Refining a nanobody against RutC

The target is the putative aminoacrylate peracid reductase RutC, and the binder is a nanobody of 112 residues. All structures here are computer models, and every effect on binding is predicted from them rather than measured.

Target sequence: MSQRTLISSGSPFEKTAGYSRAVVDGEFVHVSGTTGYDYSTMKMPEDVGAQVVNALETIKGALAEAGCSLLDVVRARYYVTDRNNVETVFAILGEYFGDIRPAATMVICDLIKDEMKVEIEVTARTV

Starting design: EVQLVESGGGLVQAGGSLRLSCVASGITLDRNLNAWYRQPPGNERDWVATIDPIDTNYADSVKGRFTVSRDNAKNTLYLQMNSLEPEDTATYYCWDRRHNIWGQGTLVTVSS

Predicted complex (target, then binder):
Amino acid sequence: MSQRTLISSGSPFEKTAGYSRAVVDGEFVHVSGTTGYDYSTMKMPEDVGAQVVNALETIKGALAEAGCSLLDVVRARYYVTDRNNVETVFAILGEYFGDIRPAATMVICDLIKDEMKVEIEVTARTV
Amino acid sequence: EVQLVESGGGLVQAGGSLRLSCVASGITLDRNLNAWYRQPPGNERDWVATIDPIDTNYADSVKGRFTVSRDNAKNTLYLQMNSLEPEDTATYYCWDRRHNIWGQGTLVTVSS
Repeated sequence: MSQRTLISSGSPFEKTAGYSRAVVDGEFVHVSGTTGYDYSTMKMPEDVGAQVVNALETIKGALAEAGCSLLDVVRARYYVTDRNNVETVFAILGEYFGDIRPAATMVICDLIKDEMKVEIEVTARTV
Repeated sequence: EVQLVESGGGLVQAGGSLRLSCVASGITLDRNLNAWYRQPPGNERDWVATIDPIDTNYADSVKGRFTVSRDNAKNTLYLQMNSLEPEDTATYYCWDRRHNIWGQGTLVTVSS
């Protein structure tokens, strides 16, 4: 049986809440919901666009460590707190995923901290 | 036969630079995902950098100091390593994901 590989982004919450940035399991890489923190500073920018960029750059790093990339993403979920931010989020998602075109869902919902405006979750297939 | 061959390793003083090369034969690197990994003495193999058709990505420990690139005409993957530190001492391997093949490795030793 293949072993699972756990990937960390350095967030202190991973240990506290018992989760990994990503889990490599067989052909799939499951990336946890990722918010707009800059994990080197633990700061959250106010701008939703900057939060999307930070989240996607964190996800990109985790995928690369797992031996894959955004090109391998087959499923994405986007959690957005404010309908007024949807167009800004879509524009940036289009820049990153325009040629990749994963199956995707976006919903409007609350997130666990007031400063969080977007959270992104992806699944990639390695082969 | 599909083969990856690394070169360019050697002994260098801290603060120095090296450029590693990985020449592919039997496959083309164009439009593939390729990566550099390294194995420090007595340790497991660590991811260093990845290049694919749209992007590059780097481990936090090398970001800003190392640059991965690819010359599709020469079928060669490169790793430019600047501001080398003793902690960068390792055998460096290139990897082609599509065929899941590794090179034999090239040793980089960074002395203080």

Numbering runs sequentially along each chain and follows no antibody scheme. The binder sits across a short target loop, Gly67 to Ser69, and the helical residues on either side. In CDR2, Asp52 hydrogen-bonds to target Ser69 and joins Pro53 and Ile54 against target Leu71. Binder Asp55 forms a salt bridge with target Lys60, and binder Asn57 touches target Lys60 and Ala64. Framework Trp47 rests on target Ala64 and Glu65, and Leu33 of CDR1 on target Cys68. In CDR3, Trp95 covers target Gly67, while Arg97 pairs with target Asp72 and hydrogen-bonds to the backbone of target Thr126.

Every swap is in the binder. Each mutant is built from and compared with the baseline, the best design so far.

Mutant 1. Thr28Ser changes a CDR1 residue with no steady contact, and Asn57Tyr replaces the side chain against target Lys60 and Ala64. The pair is predicted to make the binder far stickier, and this becomes the baseline. Tyr57 keeps both contacts, adds target Ser69 and hydrogen-bonds to the backbone of target Leu70, while binder Asp52 now also packs against Ser69. Ser28 makes no steady contact, so the ring's reach and hydroxyl are the likelier cause, though neither swap is tested alone.

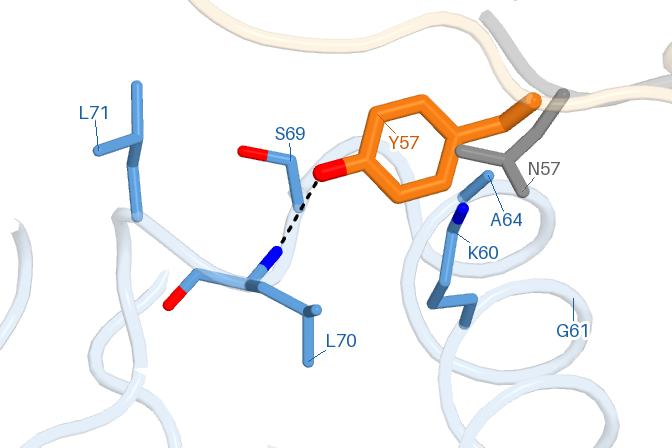
Asn57Tyr near target Lys60, Ala64, Ser69 and Leu70, with the old side chain gray, the new one orange and target residues blue. Only one of the repeated predictions is pictured each time, with dashes for its possible hydrogen bonds; the discussion ignores those that don't recur across predictions.

Mutant 2. Leu33Gln, Tyr57Leu and Arg97Tyr replace the contact with target Cys68, the new tyrosine, and the arginine that in this baseline binds target Asp72 and the Gly67 backbone. Predicted affinity falls sharply. No reliable bound arrangement emerges, perhaps because a salt bridge and two backbone hydrogen bonds are given up together.

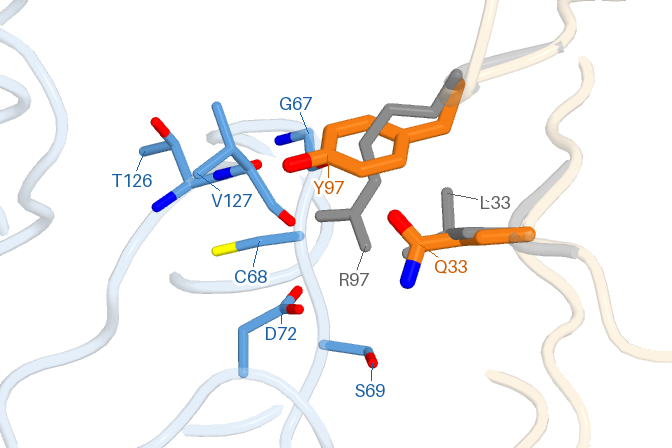
Arg97Tyr and Leu33Gln laid onto the baseline pose, near target Gly67, Cys68 and Asp72.

Mutant 3. Pro53Val and Ile54Tyr alter two residues on target Leu71, the second also touching target Ile100. The mutant is expected to engage the target far less tightly than the baseline. Both still reach Leu71, but Tyr54 trades Ile100 for target Asp99. A bulky ring may suit this hydrophobic patch poorly, and losing proline may loosen CDR2.

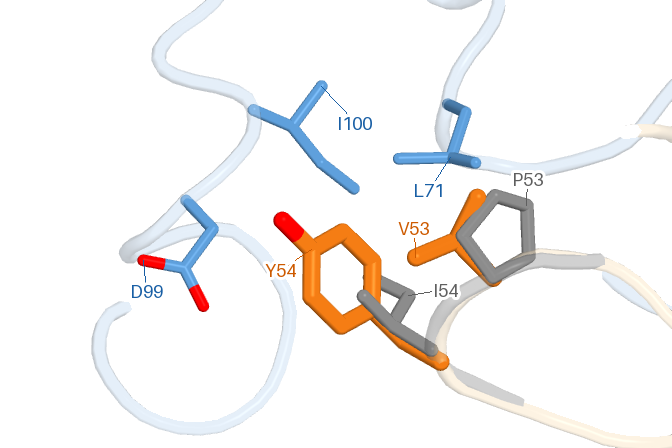
Ile54Tyr and Pro53Val near target Leu71, Asp99 and Ile100.

Mutant 4. Asp55Gln neutralizes the partner of target Lys60, and Trp95Asn shrinks the side chain over target Gly67. Computed binding strength is far below the baseline's. The model cannot place this mutant with confidence. Glycine leaves exposed backbone that a flat ring can cover, so losing tryptophan is one plausible cause.

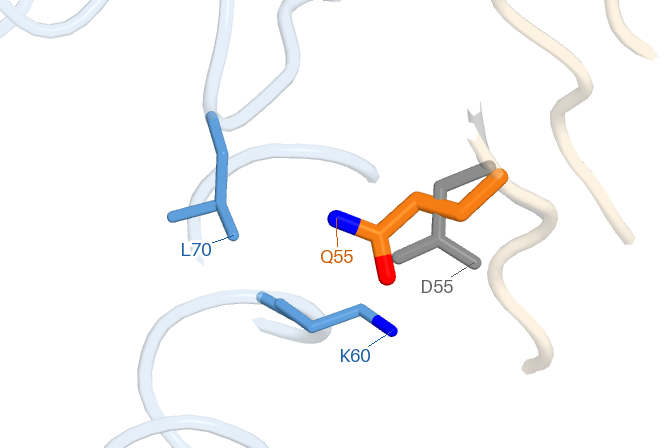
Asp55Gln laid onto the baseline pose, near target Lys60 and Leu70.

Mutant 5. Leu33Met changes the contact with target Cys68, and Arg97His the link to target Gly67 and Asp72. With both introduced, the nanobody is predicted to be a much weaker binder. Its position on the target is uncertain. Histidine is shorter than arginine and mostly uncharged, so it probably cannot sustain the salt bridge.

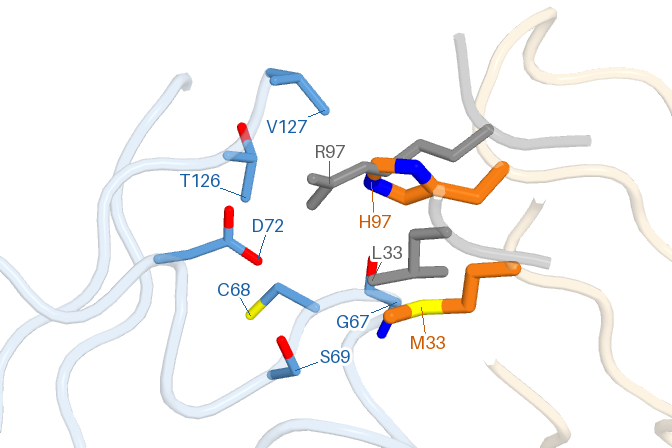
Arg97His and Leu33Met near target Gly67, Cys68 and Asp72.

Mutant 6. Ile54Phe enlarges the residue on target Leu71 and Ile100, while Tyr57Asp removes the ring spanning target Lys60 to Leu70. These swaps render the modelled binder far less sticky. No dependable pose is found. Aspartate lacks tyrosine's reach, and phenylalanine may crowd its site.

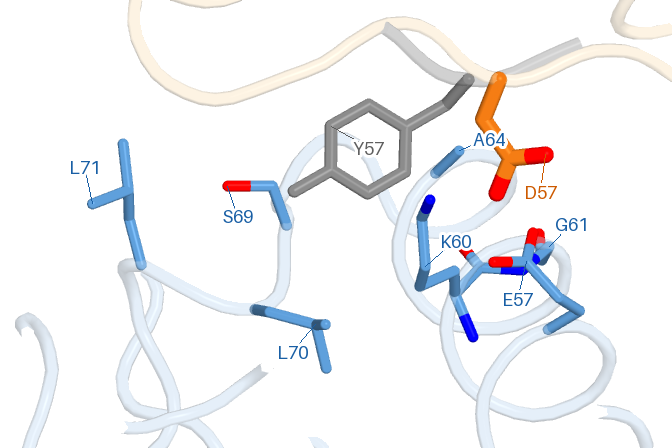
Tyr57Asp near target Lys60, Ala64, Ser69 and Leu70.

Mutant 7. Leu33Tyr, Ile54Leu and Arg97Lys alter the contacts with target Cys68, with Leu71 and Ile100, and with Gly67 and Asp72, respectively. Expected affinity is greatly reduced, and the docking is unreliable. Lysine keeps the charge but lacks arginine's branched array of hydrogen-bond donors, which may be needed to hold two partners. Tyr33 could also be too large.

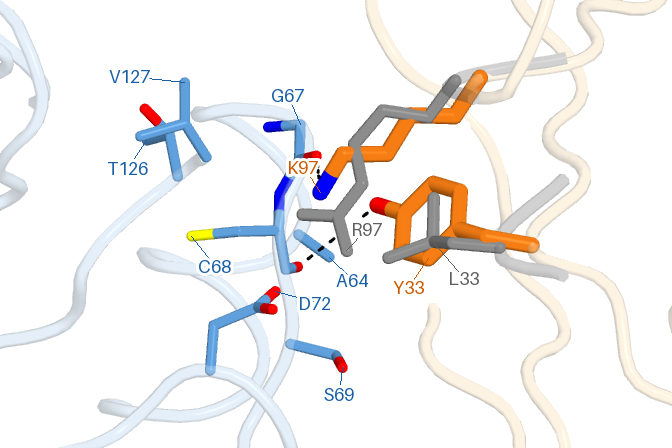
Arg97Lys and Leu33Tyr near target Gly67, Cys68 and Asp72.

Mutant 8. Leu33Trp brings more bulk to target Cys68, and Arg97Leu removes the charge facing target Asp72. This binder is predicted to hold the target far less tightly than the baseline. It has no well-defined pose. Leucine cannot make either of arginine's polar bonds, and tryptophan may not fit beside the loop.

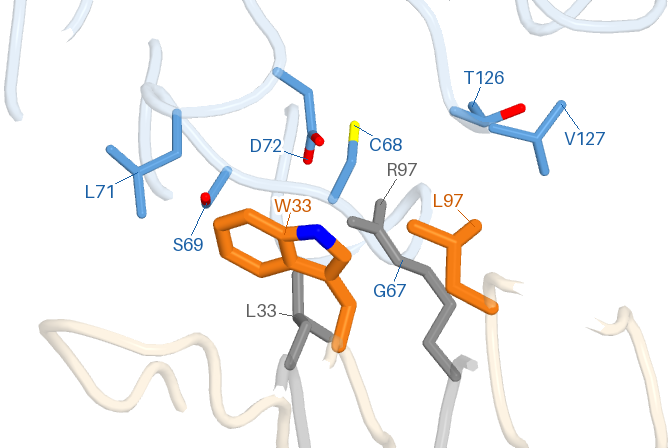
Arg97Leu and Leu33Trp near target Cys68, Ser69 and Asp72.

Mutant 9. Asp52Phe replaces the residue that bonds to target Ser69 and touches Leu71, and Arg97Leu again replaces the partner of target Gly67 and Asp72. Modelled binding strength is much lower than the baseline's. The complex is left unresolved, plausibly because two polar anchors have become purely hydrophobic.

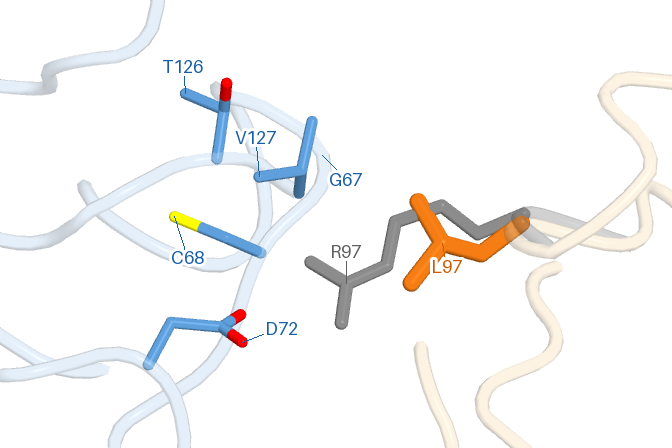
Arg97Leu laid onto the baseline pose, near target Gly67 and Asp72.

Mutant 10. Asp52Ser shortens the partner of target Ser69, Thr56Pro changes a residue grazing target Lys60, and Arg97Val removes the partner of target Asp72. The nanobody becomes a far weaker binder in the prediction. No trustworthy placement results. Valine cannot form the salt bridge, and proline may distort CDR2.

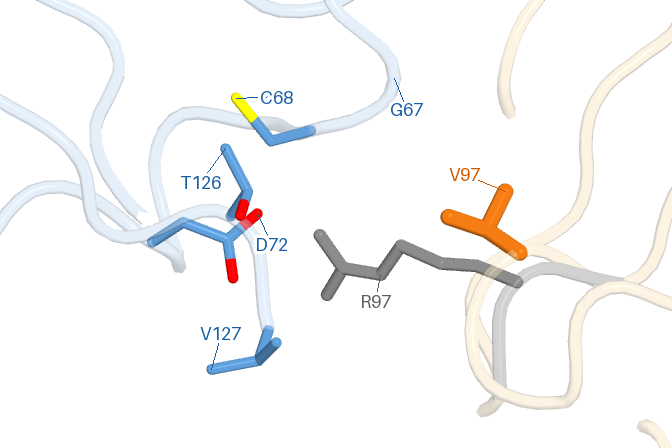
Arg97Val laid onto the baseline pose, near target Gly67 and Asp72.

Mutant 11. Arg31Gly removes a CDR1 side chain with no steady contact, and Thr50Val changes a CDR2 residue that only brushes target Ala64. The swaps are predicted to make the binder stickier, and both enter the baseline. Val50 now packs against Ala64, although binder Asp52 loses its packing on target Ser69. Exchanging a hydroxyl for a methyl plausibly suits the nonpolar alanine. Gly31 makes no steady contact but could act indirectly.

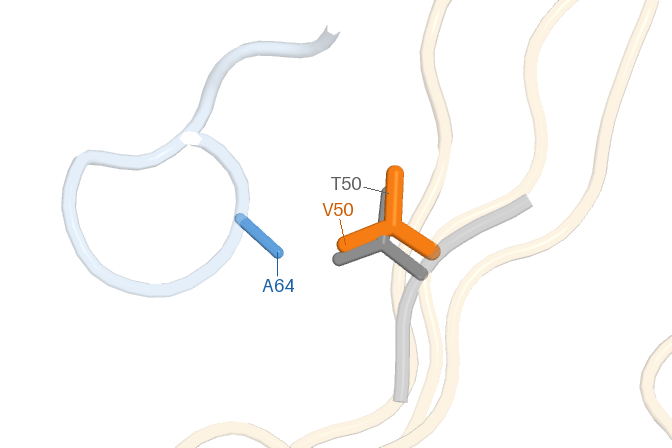
Thr50Val beside target Ala64.

Mutant 12. Asn32Asp changes a CDR1 residue without steady contacts, Ile54Leu reshapes the residue on target Leu71 and Ile100, and Asp55Phe gives up the salt bridge to target Lys60. Computed affinity improves, and all three are carried into the baseline. Leu54 keeps both contacts, Phe55 settles against target Leu70 and Tyr96, and the backbone of binder Thr56 gains a hydrogen bond to Lys60. Asp32 has no steady partner. The new packing and bond may outweigh a surface salt bridge, though no swap can be credited alone.

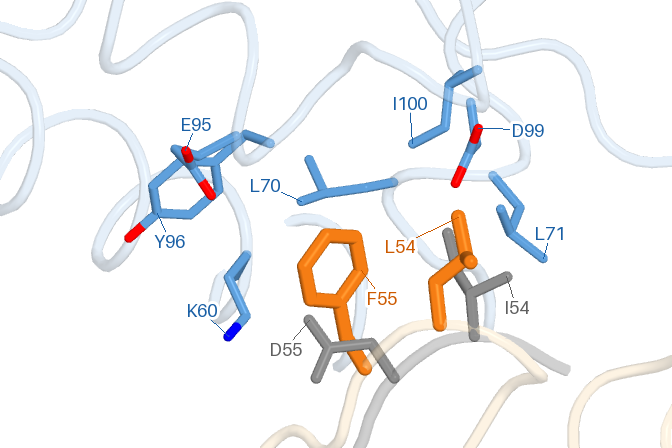
Ile54Leu and Asp55Phe near target Lys60, Leu70, Leu71, Tyr96 and Ile100.

Mutant 13. Asp52Val removes the hydrogen bond to target Ser69, Phe55Trp enlarges the ring on target Leu70 and Tyr96, and Tyr57Asp removes the ring across target Lys60 and Ala64. The mutant is expected to engage far less tightly than the baseline. Its binding mode is uncertain. With two hydrogen-bonding residues also changed, this says little about tryptophan itself.

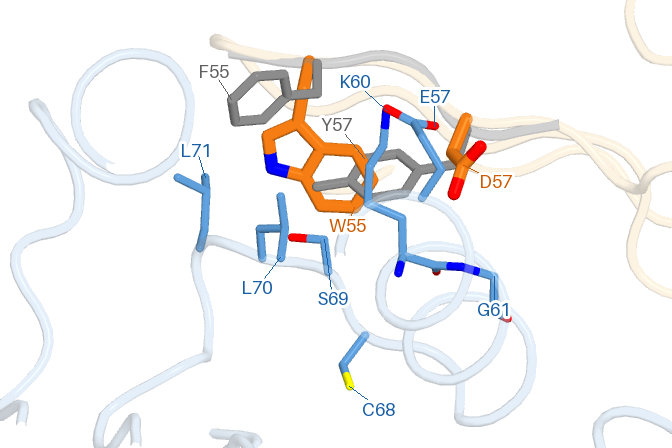
Phe55Trp and Tyr57Asp laid onto the baseline pose, near target Lys60, Ser69 and Leu70.

Mutant 14. Leu54Ile, Phe55Asp and Tyr57Asn restore three starting residues, replacing those on target Leu71 and Ile100, Leu70 and Tyr96, and Lys60 and Ala64. Predicted binding strength is lower than the baseline's. Ile54 keeps its contacts and adds target Asp99, Asp55 regains its salt bridge, and Asn57 touches Lys60 and bonds to its backbone. Binder Leu33 loses a contact with target Ser69. Polar bonds to Lys60 apparently cannot replace two rings.

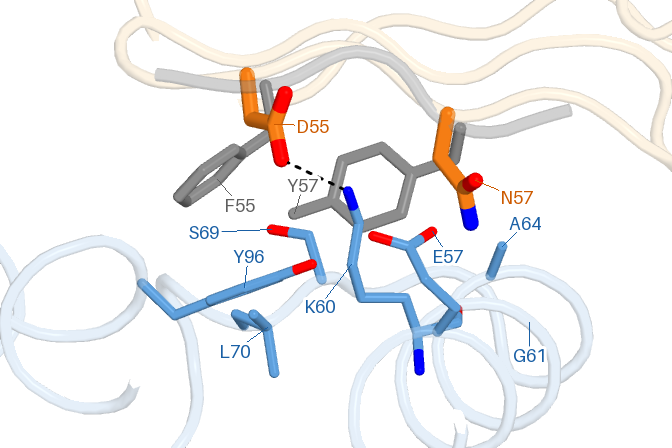
Tyr57Asn and Phe55Asp near target Lys60, Ala64, Leu70 and Tyr96.

Mutant 15. Leu33Thr shrinks the residue on target Cys68 and Ser69, Asp52Thr changes the hydrogen-bond partner of Ser69, and Arg97Lys alters the link to target Gly67 and Asp72. The result is a much weaker predicted binder. The model finds no convincing pose. Retaining polarity and charge is not enough in this combination, which suggests that geometry matters too.

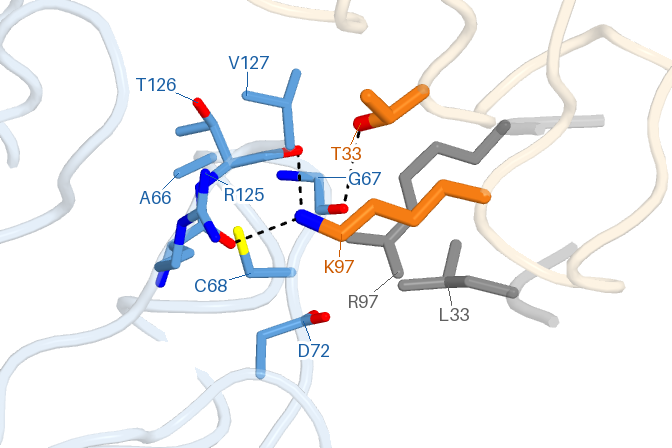
Arg97Lys and Leu33Thr near target Gly67, Cys68 and Asp72.

Mutant 16. Phe55Asp and Tyr57Asn remove the rings on target Leu70 and Tyr96 and on target Lys60 and Ala64, this time leaving binder Leu54 in place. The pair renders the modelled binder less sticky. Both new residues bond to Lys60 as in mutant 14, but binder Thr56 loses its bond to Lys60 and binder Leu33 its contact with target Ser69. Removing the two rings is thus enough for a predicted loss, without any change at 54.

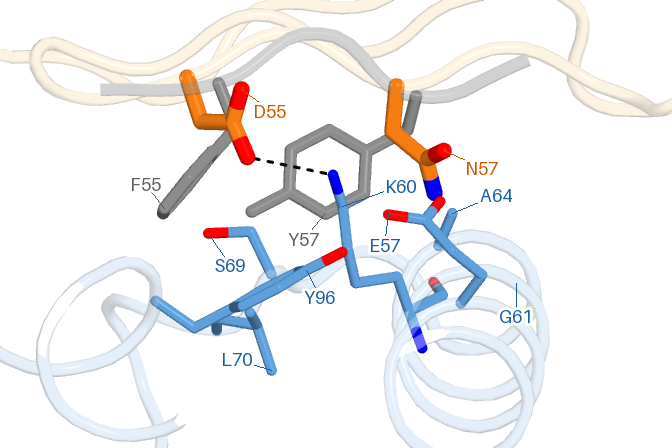
Tyr57Asn and Phe55Asp near target Lys60, Ser69, Leu70 and Tyr96.

Mutant 17. Pro53Arg puts a charge by target Leu71, Phe55Asp removes the ring on target Leu70 and Tyr96, and Arg97Ile removes the partner of target Asp72. Expected affinity drops steeply, and no pose can be trusted. Two charges now face largely hydrophobic surface while the acid loses its counter-charge, a likely mismatch at each site.

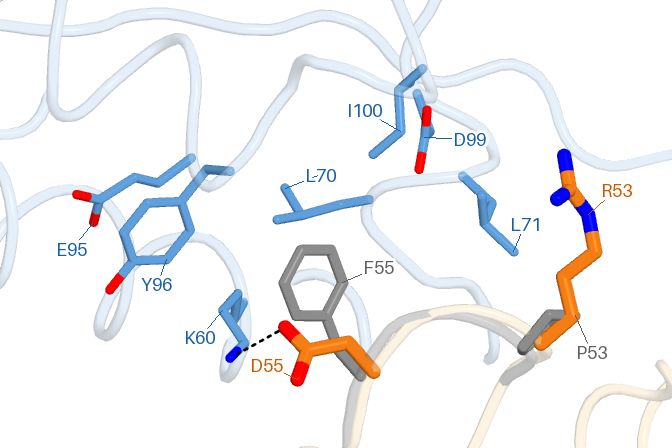
Phe55Asp and Pro53Arg near target Leu70, Leu71 and Tyr96.

Mutant 18. Leu54Tyr changes the residue on target Leu71 and Ile100, Thr56Glu the one whose backbone bonds to target Lys60, and Tyr57Asp the ring bonded to target Leu70. The mutant is predicted to grip far less tightly than the baseline. Tyr54 again trades Ile100 for target Asp99, Glu56 only skims Lys60, and Asp57 just bonds to the backbone of target Gly61. Binder Trp47 loses its contact with Gly61, and binder Pro53 leaves Leu71, suggesting a looser fit overall.

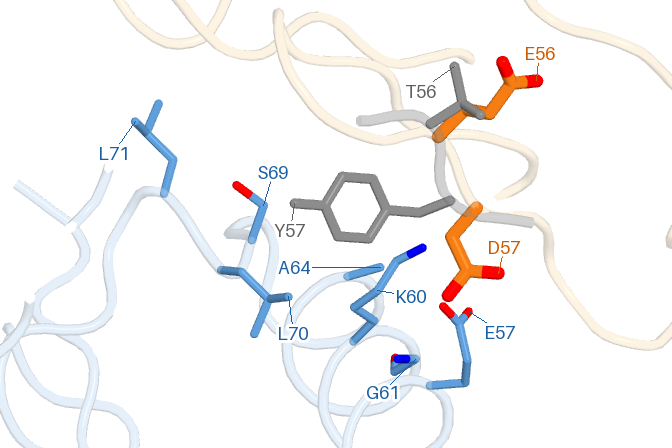
Tyr57Asp and Thr56Glu near target Lys60, Gly61, Ala64 and Leu70.

Mutant 19. Pro53Ala and Leu54Glu change two residues on target Leu71, and Tyr57Asn shortens the one spanning target Lys60 to Leu70. Computed binding strength is far beneath the baseline's. The binder has no settled position. Asn57 allows a pose in other designs, so suspicion falls on the freer loop or on a glutamate facing hydrophobic surface near target Asp99.

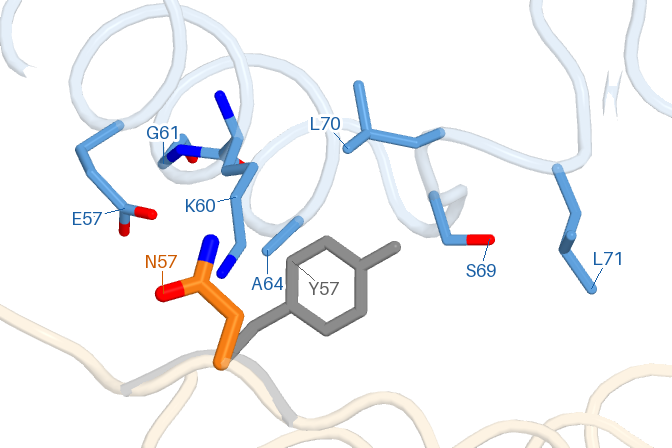
Tyr57Asn laid onto the baseline pose, near target Lys60, Ala64 and Leu70.

The best design overall is mutant 12, which carries Thr28Ser, Arg31Gly, Asn32Asp, Thr50Val, Ile54Leu, Asp55Phe and Asn57Tyr. Its interface is modelled with confidence, and it is predicted to bind far better than the starting design.

Final design: EVQLVESGGGLVQAGGSLRLSCVASGISLDGDLNAWYRQPPGNERDWVAVIDPLFTYYADSVKGRFTVSRDNAKNTLYLQMNSLEPEDTATYYCWDRRHNIWGQGTLVTVSS

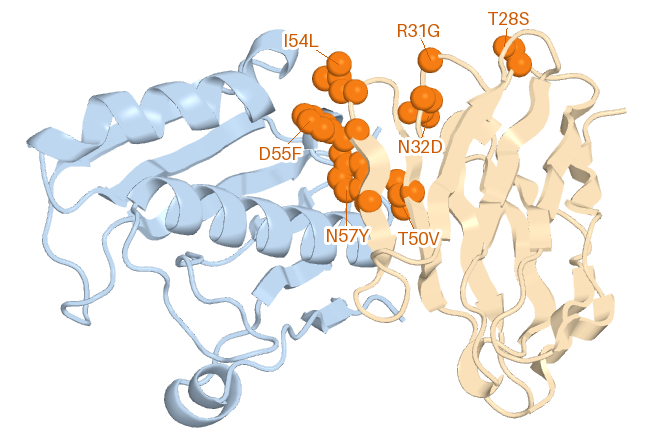
The whole final complex, with the target pale blue, the binder pale orange and side chains that differ from the start as orange spheres.

On this target, the predictions favor a hydrophobic CDR2 face with a few well-placed polar anchors. They favor tyrosine at binder position 57, spanning target Lys60, Ala64 and Ser69 and bonding to the Leu70 backbone, and phenylalanine at 55, against target Leu70 and Tyr96. Proline at 53 and an aliphatic side chain at 54 cover target Leu71 and Ile100. Valine at 50 and tryptophan at 47 cover target Ala64, and leucine at 33 rests on target Cys68 and Ser69. The anchors are binder Asp52 to target Ser69, the binder Thr56 backbone to target Lys60, and binder Arg97 to target Asp72 and the Gly67 backbone.

The predictions disfavor shorter residues at 57, aromatic or acidic ones at 54, and trading the rings at 55 and 57 for polar contacts with target Lys60. They also argue for leaving binder Leu33, Asp52, Pro53, Trp95 and Arg97 alone. Every mutant that replaces Arg97, even with lysine, lacks a reliable pose. Because all swaps come in combinations, these preferences at single positions remain inferences.